The target was a ketosteroid isomerase from Acrocarpospora.

Target sequence: MVEDRARGRQALARFYAEEEAYLARAGTDPAAQARLLACFAEDVVIQEAPSLPYGGDWHGHAGVLALMNRLSEVYERATFGDRTVFADGDDVFVLLRSTVRFRASGRELRNIVLQHITFRDGLIASMSPFHWDTHAVVASAGDRAKGTSQDAGGAGDL

Starting minibinder sequence: SMSIVALALEIEGIAQAAYKEALAKNKDLSLSDFELEVDIVRQPDGTLNVSASAIANDDDDKQSKFDKAAFDAAFNALMEKFIKDNPDLKIEVS

Predicted complex (target, then binder):
């Protein structure tokens, strides 16, 4: 529905702002967590590329928090920049340009991510980011071993 | 024919040109103060509804100083020319 899609797009814009702020702060408070979670359906699934330090499937609000905490362990800062949104029905694709700084290595990387996003009831129901250069992320993170994802949402992690 | 990727890049370029034009008259603002968002929404009849906006990086003062009317006018004019030059594309600007 058109109204649901407009609310979904607003939820996405809020999520980008909340994610950027979440990574900039050490630790989190319950109000910040509540604002972040308010962008997502309760049964949301976020799929991260398996080779990333935070690879795997992250389920539900507990999964979103676990992923955001894992992201804050990897990244010291993310600055989200220009974006192009293509929407066709309930499917939204976002070409997102960002600059990230890695906590362990201190490196900065200009990143290009294509995200496939779906909405339900005005909230983010699924999100699958695809990195242009996943190797650059892995190499810049300074982790010799593939990162360990935490599946706080259940046993369905692939 | 033009691929969806080529189309998105053309429209992004138009948005960037309109953005630069809107900023040219205000020395207090710079290109780095704003993030461009281009929206391309396919309608049920296949028409692409296109819009663009410039959003201040969490700075209400800079957002209020941005000449949105100048940006919209420049974007609409450049898009009108683009649509005229590409008559097979079904594009509406909003």
């Amino acid at each position: 529905m058109v109204e649901d899609r407009a609310r979904g797009r607003q939820a996405l814009a809020r999520f980008y702002a909340e994610e950027e702020a979440y990574l900039a702060r050490a630790g989190t408070d319950p109000a910040a967590q509540a604002r972040l979670l308010a962008c997502f359906a309760e049964d949301v699934v976020i799929q991260e590329a398996p080779s990333l330090p935070y690879g795997g499937d992250w389920h539900g609000h507990a999964g979103v928090l676990a992923l955001m905490n894992r992201l804050s362990e990897v990244y010291e800062r993310a600055t989200f920049g220009d974006r192009t949104v293509f929407a066709d029905g309930d499917d939204v694709f976002v070409l997102l340009r960002s600059t990230v700084r890695f906590r362990a290595s201190g490196r900065e990387l200009r990143n290009i991510v294509l995200q496939h996003i779906t909405f339900r009831d005005g909230l983010i129901a699924s999100m699958s980011p695809f990195h242009w250069d996943t190797h650059a992320v892995v190499a810049s993170a300074g982790d010799r071993a593939k990162g360990t994802s935490q599946d706080a949402g259940g046993a369905g992690d692939l | 024919s033009m691929s969806i990727v080529a189309l998105a890049l053309e429209i992004e370029g138009i948005a960037q040109a309109a953005y630069k034009e809107a900023l040219a008259k205000n020395k207090d603002l710079s290109l780095s103060d704003f993030e461009l968002e281009v929206d391309i929404v396919r309608q049920p009849d296949g028409t692409l509804n296109v819009s663009a906006s410039a959003i201040a990086n969490d700075d209400d003062d800079k957002q209020s100083k941005f000449d949105k009317a100048a940006f919209d006018a420049a974007f609409n004019a450049l898009m009108e020319k683009f649509i005229k030059d590409n008559p097979d594309l079904k594009i509406e600007v909003s």

All structures were computed rather than measured, so every binding effect should be read as a prediction.

## Mutant 1: E12N and V41I

Glu12, in the binder's first helix, formed a salt bridge with target Arg97, while Val41, in its first strand, rested against target Ala87. The predicted outcome of substituting both was a loss of affinity. Ile41 preserved the Ala87 contact, but Asn12 only grazed target Asp82, Arg83 and Thr84, probably being too short to reach Arg97. The starting sequence remained the working design.

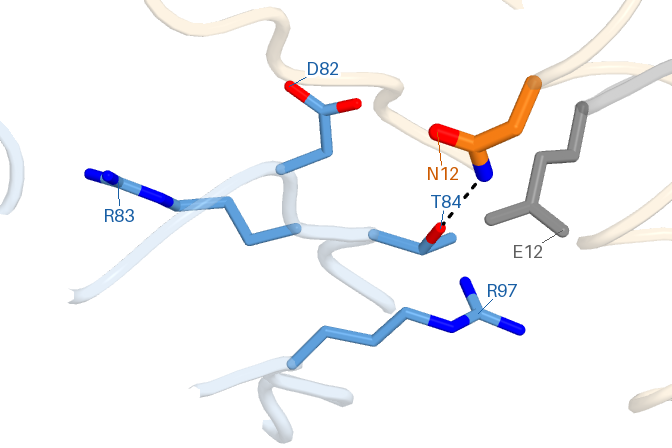
E12N is shown with target Asp82, Arg83, Thr84 and Arg97, with the old side chain gray, the new one orange and target residues blue. Only one of the repeated predictions is pictured each time, with dashes for its possible hydrogen bonds; only those that persist from model to model count as bonds in the text.

## Mutant 2: E12Q and I40L

The Arg97 partner was changed together with binder Ile40, which lay against target Phe86 and made backbone hydrogen bonds with Val85 and Ala87. Predicted affinity fell relative to the working design. The mutant could not be placed reliably on the target, so contacts offered no explanation, and it was discarded.

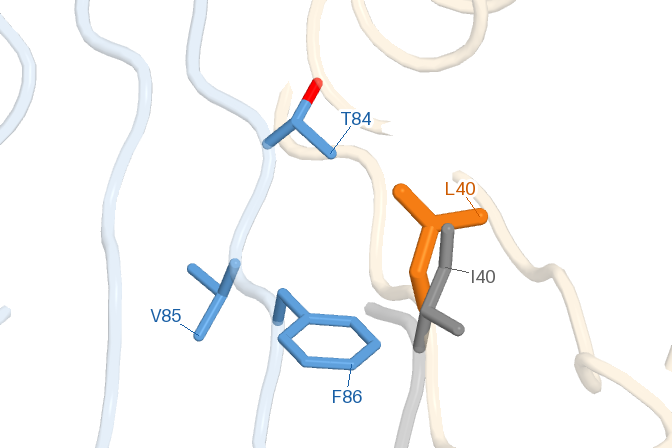
I40L is shown with target Thr84, Val85 and Phe86.

## Mutant 3: E37K and R42M

Binder Glu37 and Arg42 formed salt bridges with target Arg9 and Asp88, respectively. With both replaced, recognition of the target was expected to deteriorate sharply, and neither substitution was kept. The binding position was uncertain, but removing both charge pairs and bringing a lysine toward the target's arginines were plausible causes.

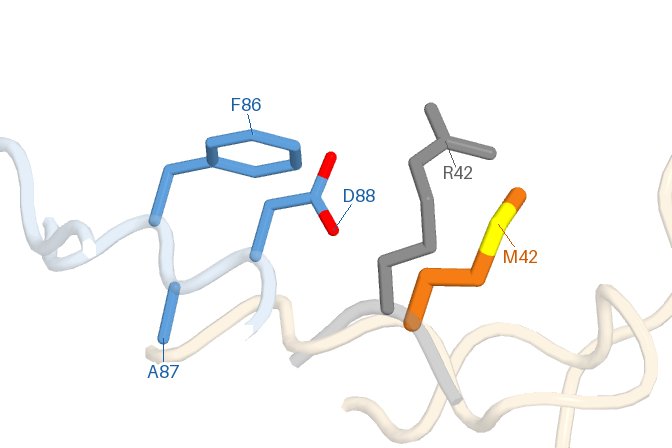
R42M, laid onto the earlier design's pose, is shown with target Phe86, Ala87 and Asp88.

## Mutant 4: E12Q and N57R

Binder Glu12 still paired with target Arg97, whereas Asn57, in a binder loop, had no lasting contact. Versus the working design, this mutant was predicted to be the stronger binder, and it took over that role. Gln12 hydrogen-bonded to target Thr84 and the Arg83 backbone, and Arg57 reached the Phe80 backbone. These bonds may have outweighed the lost salt bridge. Since mutant 2 also carried E12Q, the difference lay in Leu40, Arg57 or both.

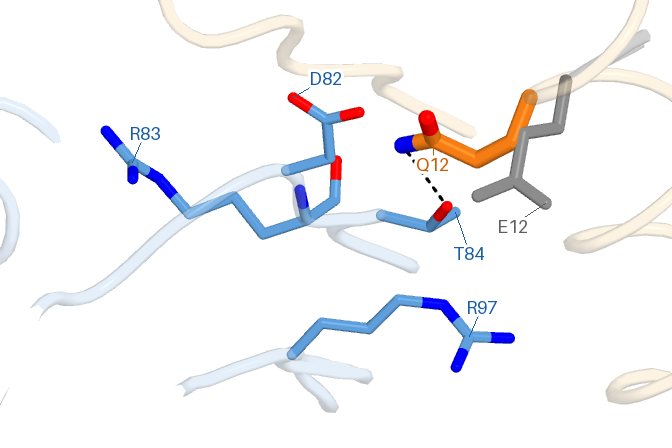
E12Q is shown with target Asp82, Arg83, Thr84 and Arg97.

## Mutant 5: E35Y and V41D

Binder Glu35 paired with target Arg83 but sat near the like-charged Glu20; binder Val41 touched Ala87. Modeled binding improved greatly, and both substitutions entered the working design. Tyr35 lay against target Gly81 and Arg83, and Asp41 formed a salt bridge with Arg5, although binder Glu37 lost its bridge to Arg83. In effect, an acid had moved from beside another acid to beside a base, a likely source of the gain.

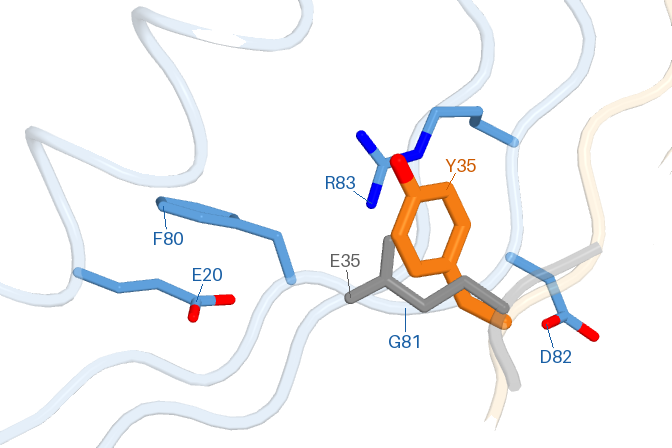
E35Y is shown with target Glu20, Phe80, Gly81, Asp82 and Arg83.

## Mutant 6: Q12E and V38Y

Binder Gln12 now hydrogen-bonded to target Thr84 and Arg97, while Val38 touched Thr84 and paired its backbone with Arg83 and Val85. The predicted result was reduced affinity, and the working design stood. Glu12 recovered the Arg97 salt bridge, and Tyr38 added a hydrogen bond to target Asp82, but binder Ala8 and Ile40 lost touch with Thr84. The bulky ring may have displaced its neighbors.

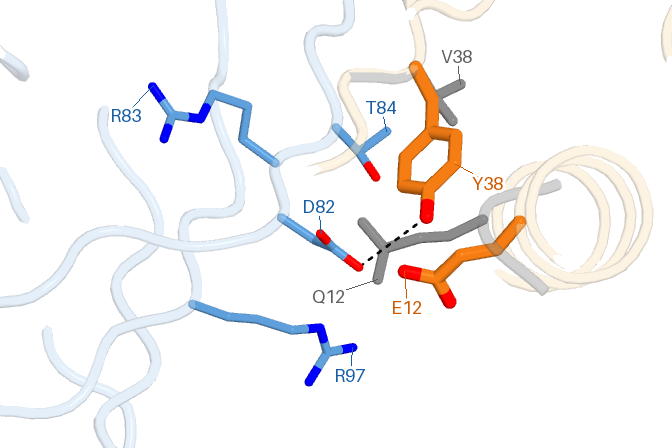
V38Y and Q12E are shown with target Asp82, Arg83, Thr84 and Arg97.

## Mutant 7: I40F and D41T

Binder Ile40 contacted target Thr84 and Phe86, and Asp41 paired with Arg5. Computed affinity dropped, so the mutant was set aside. Phe40 kept the side-chain contacts but lost the backbone bond to target Ala87, Thr41 had no stable partner, and binder Arg42 let go of Ala87 and Asp88. The end of the strand had apparently peeled away.

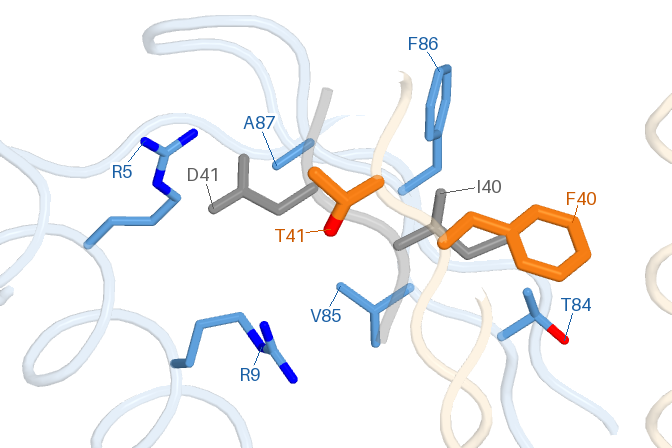
I40F and D41T are shown with target Arg5, Arg9, Thr84, Val85, Phe86 and Ala87.

## Mutant 8: I40W and D41Q

The same binder pair, facing target Thr84, Phe86 and Arg5, received tryptophan and glutamine. Recognition was predicted to worsen greatly, and neither was retained. The Arg5 bridge and both backbone links to Ala87 again vanished, and binder Ile4 also left Phe86. A still larger ring may have fitted less well, though neither mutant separated bulk from the loss of charge.

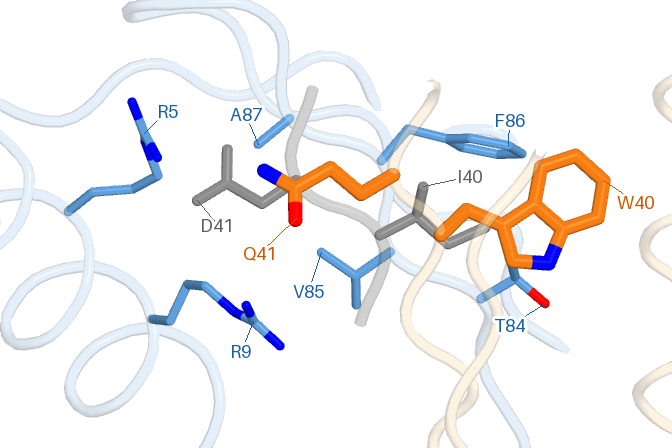
I40W and D41Q are shown with target Arg5, Arg9, Thr84, Val85, Phe86 and Ala87.

## Mutant 9: V38Q and D41T

Binder Val38 leaned on target Thr84, and Asp41 held Arg5. This mutant was predicted to bind more weakly than the working design, which was retained. Gln38 preserved the backbone pairing and hydrogen-bonded to Thr84, while Thr41 merely touched target Ala87. Every mutant lacking the newly acquired Asp41 had fared worse, suggesting that its salt bridge mattered.

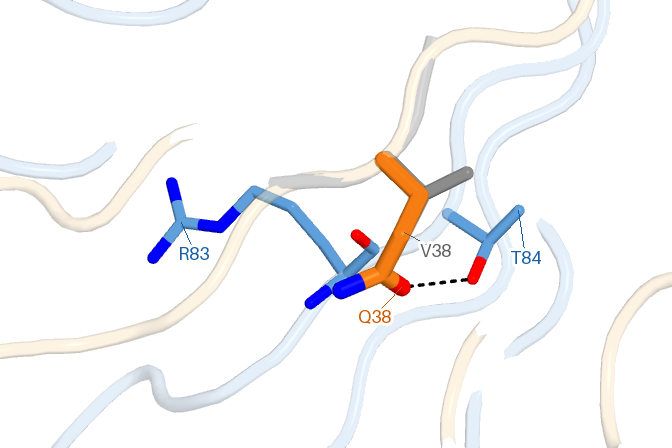
V38Q is shown with target Arg83 and Thr84.

## Mutant 10: L36V and R42K

Binder Leu36 engaged target Asp82 and the Arg83 backbone; Arg42 contacted Phe86 and Ala87 and paired with Asp88. Binding improved in the prediction, making this the working design. Both new residues kept those contacts, while binder Ala8 gained target Leu95 and a backbone hydrogen bond to Thr84, and Gln12 settled against Asp82. The helix may have seated more closely, although the direct contacts did not explain why.

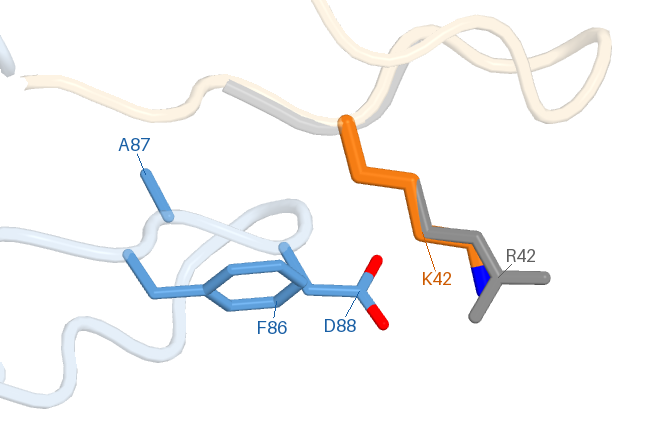
R42K is shown with target Phe86, Ala87 and Asp88.

## Mutant 11: A8M and Y19A

In the binder's first helix, Ala8 touched target Thr84 and Leu95, while Tyr19 had no persistent contact. The predicted outcome was a gain of affinity, and both substitutions were carried forward. Met8 extended to target Phe86 and Phe93 as well, whereas Ala19 remained uninvolved. Fuller coverage of this hydrophobic patch was the likely reason, though Y19A could have contributed indirectly.

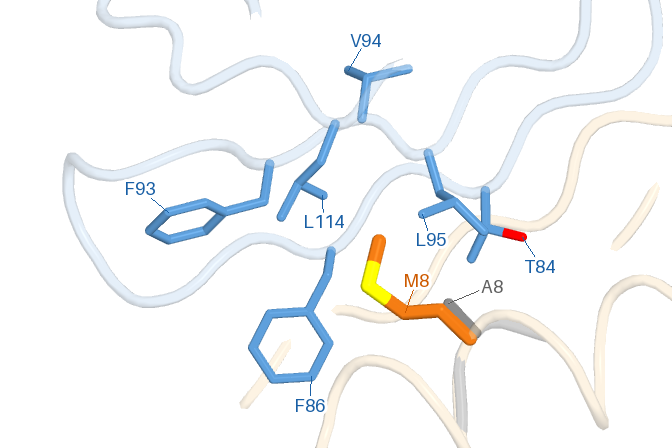
A8M is shown with target Thr84, Phe86, Phe93, Val94, Leu95 and Leu114.

## Mutant 12: K20R and E37V

Binder Lys20 had no regular partner, while Glu37 paired with target Arg9 and lay against Arg83. Predicted affinity stayed roughly level, and the working design was unchanged. Arg20 found no partner either, and Val37 kept only the Arg83 contact. The salt bridge seemed dispensable, perhaps because binder Asp39 could also pair with Arg9.

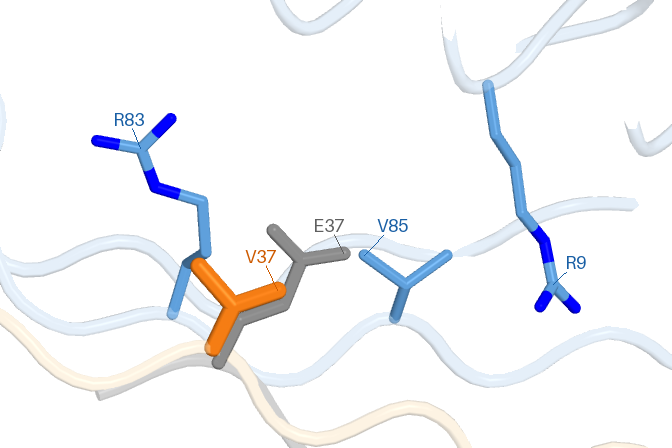
E37V is shown with target Arg9, Arg83 and Val85.

## Mutant 13: M8N and E37R

Binder Met8 covered target Thr84, Phe86, Phe93 and Leu95, and Glu37 faced Arg9 and Arg83. With these substitutions, recognition was expected to decline steeply, and the mutant was dropped. Asn8 touched only Thr84, Arg37 made no lasting contact, and binder Asp41 lost Arg5. Uncovering the hydrophobic patch and placing a positive charge among arginines probably both hurt.

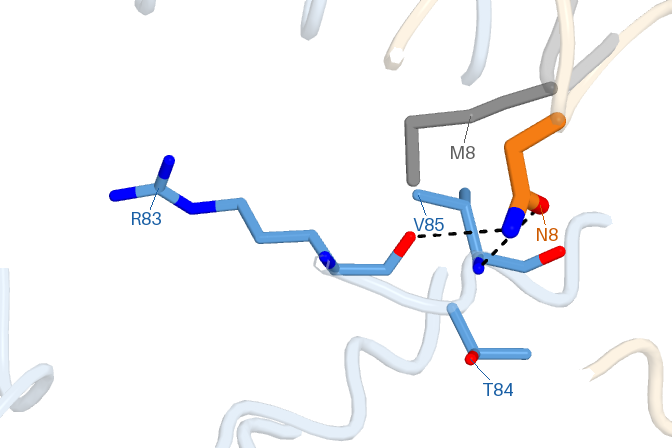
M8N is shown with target Arg83, Thr84 and Val85, with the old binder laid onto the new pose.

## Mutant 14: M8I and E37P

Here the binder's contact with the hydrophobic patch became isoleucine, and its Arg9 partner became proline. The mutant was predicted to be a much weaker binder than the working design and was not adopted. Ile8 reached only target Thr84, Pro37 scarcely brushed Gly81 and Arg83, and binder Gln16 lost its hydrogen bond to Asp82. Proline suits strands poorly and may have compounded the lost packing.

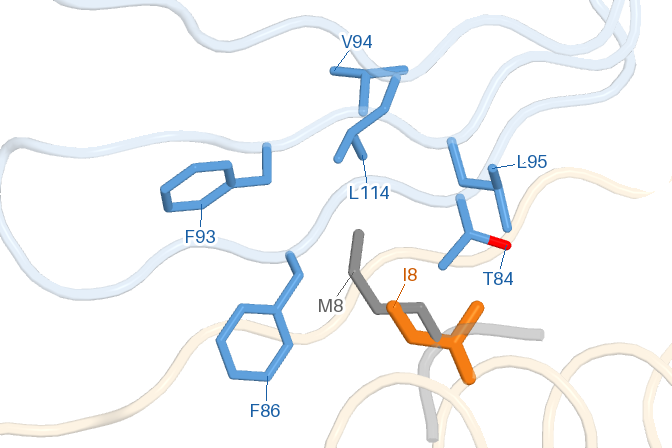
M8I is shown with target Thr84, Phe86, Phe93, Val94, Leu95 and Leu114.

## Mutant 15: M8I and L48R

Binder Met8 and Leu48, the latter in the second strand, both contacted target Phe86. Modeled binding worsened markedly, and the working design stayed. Ile8 touched target Thr84 and Leu95 but neither phenylalanine, and Arg48 hardly met Phe86. Branched isoleucine apparently lacked methionine's reach, and a charge probably suited this nonpolar surface badly.

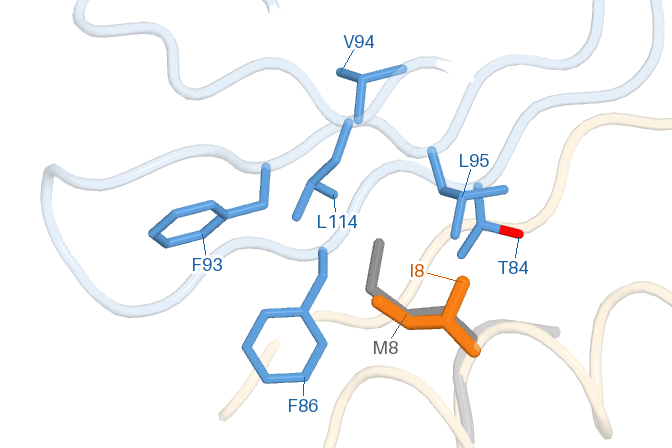
M8I is shown beside target Thr84, Phe86, Phe93, Val94, Leu95 and Leu114.

## Mutant 16: M8A and R57Y

Binder Met8 spanned the hydrophobic patch, while Arg57 now paired with target Glu20 and bonded to the Phe80 backbone. The prediction was a loss of affinity, so neither substitution was kept. Ala8 retained target Thr84 and Leu95 but lost both phenylalanines, and Tyr57 traded its polar interactions for contact with Thr79. Either loss could have accounted for the decline.

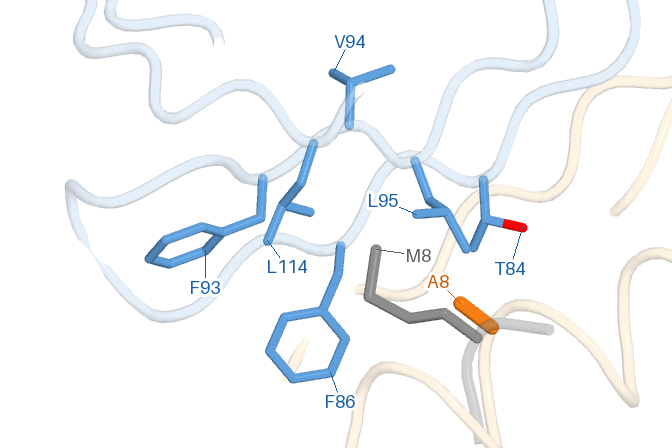
M8A is shown with target Thr84, Phe86, Phe93, Val94, Leu95 and Leu114.

## What the predictions favored

The best design was mutant 11, which carried A8M, E12Q, Y19A, E35Y, L36V, V41D, R42K and N57R and was predicted to bind far better than the starting sequence.

Final sequence: SMSIVALMLEIQGIAQAAAKEALAKNKDLSLSDFYVEVDIDKQPDGTLNVSASAIARDDDDKQSKFDKAAFDAAFNALMEKFIKDNPDLKIEVS

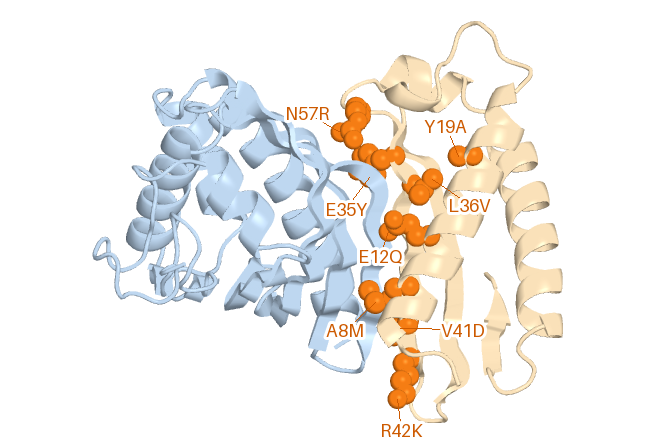
The final complex is shown with the target pale blue, the binder pale orange and the side chains that differ from the start as orange spheres.

The predictions favored a binder strand whose residues 36, 38, 40 and 42 paired through their backbones with target Arg83, Val85 and Ala87, with compact, branched side chains at 36, 38 and 40. Binder Ile4, Ile40, Leu48 and a long, flexible Met8 covered target Phe86, with the methionine also reaching Phe93 and Leu95. Binder Gln12 supplied hydrogen bonds to target Thr84 and Arg97, and Tyr35 offered an uncharged surface to Gly81 and Arg83.

Around this core, the models preferred complementary charges: acids at binder positions 39 and 41 for target Arg9 and Arg5, and bases at 42 and 57 for Asp88 and Glu20. Position 37 tolerated glutamate or valine. Because substitutions came in pairs, the features to avoid were inferred: aromatic bulk at binder positions 38 and 40, a positive charge or proline at 37, a short or branched residue at 8, a charge at 48, and an acid at 35 beside target Glu20.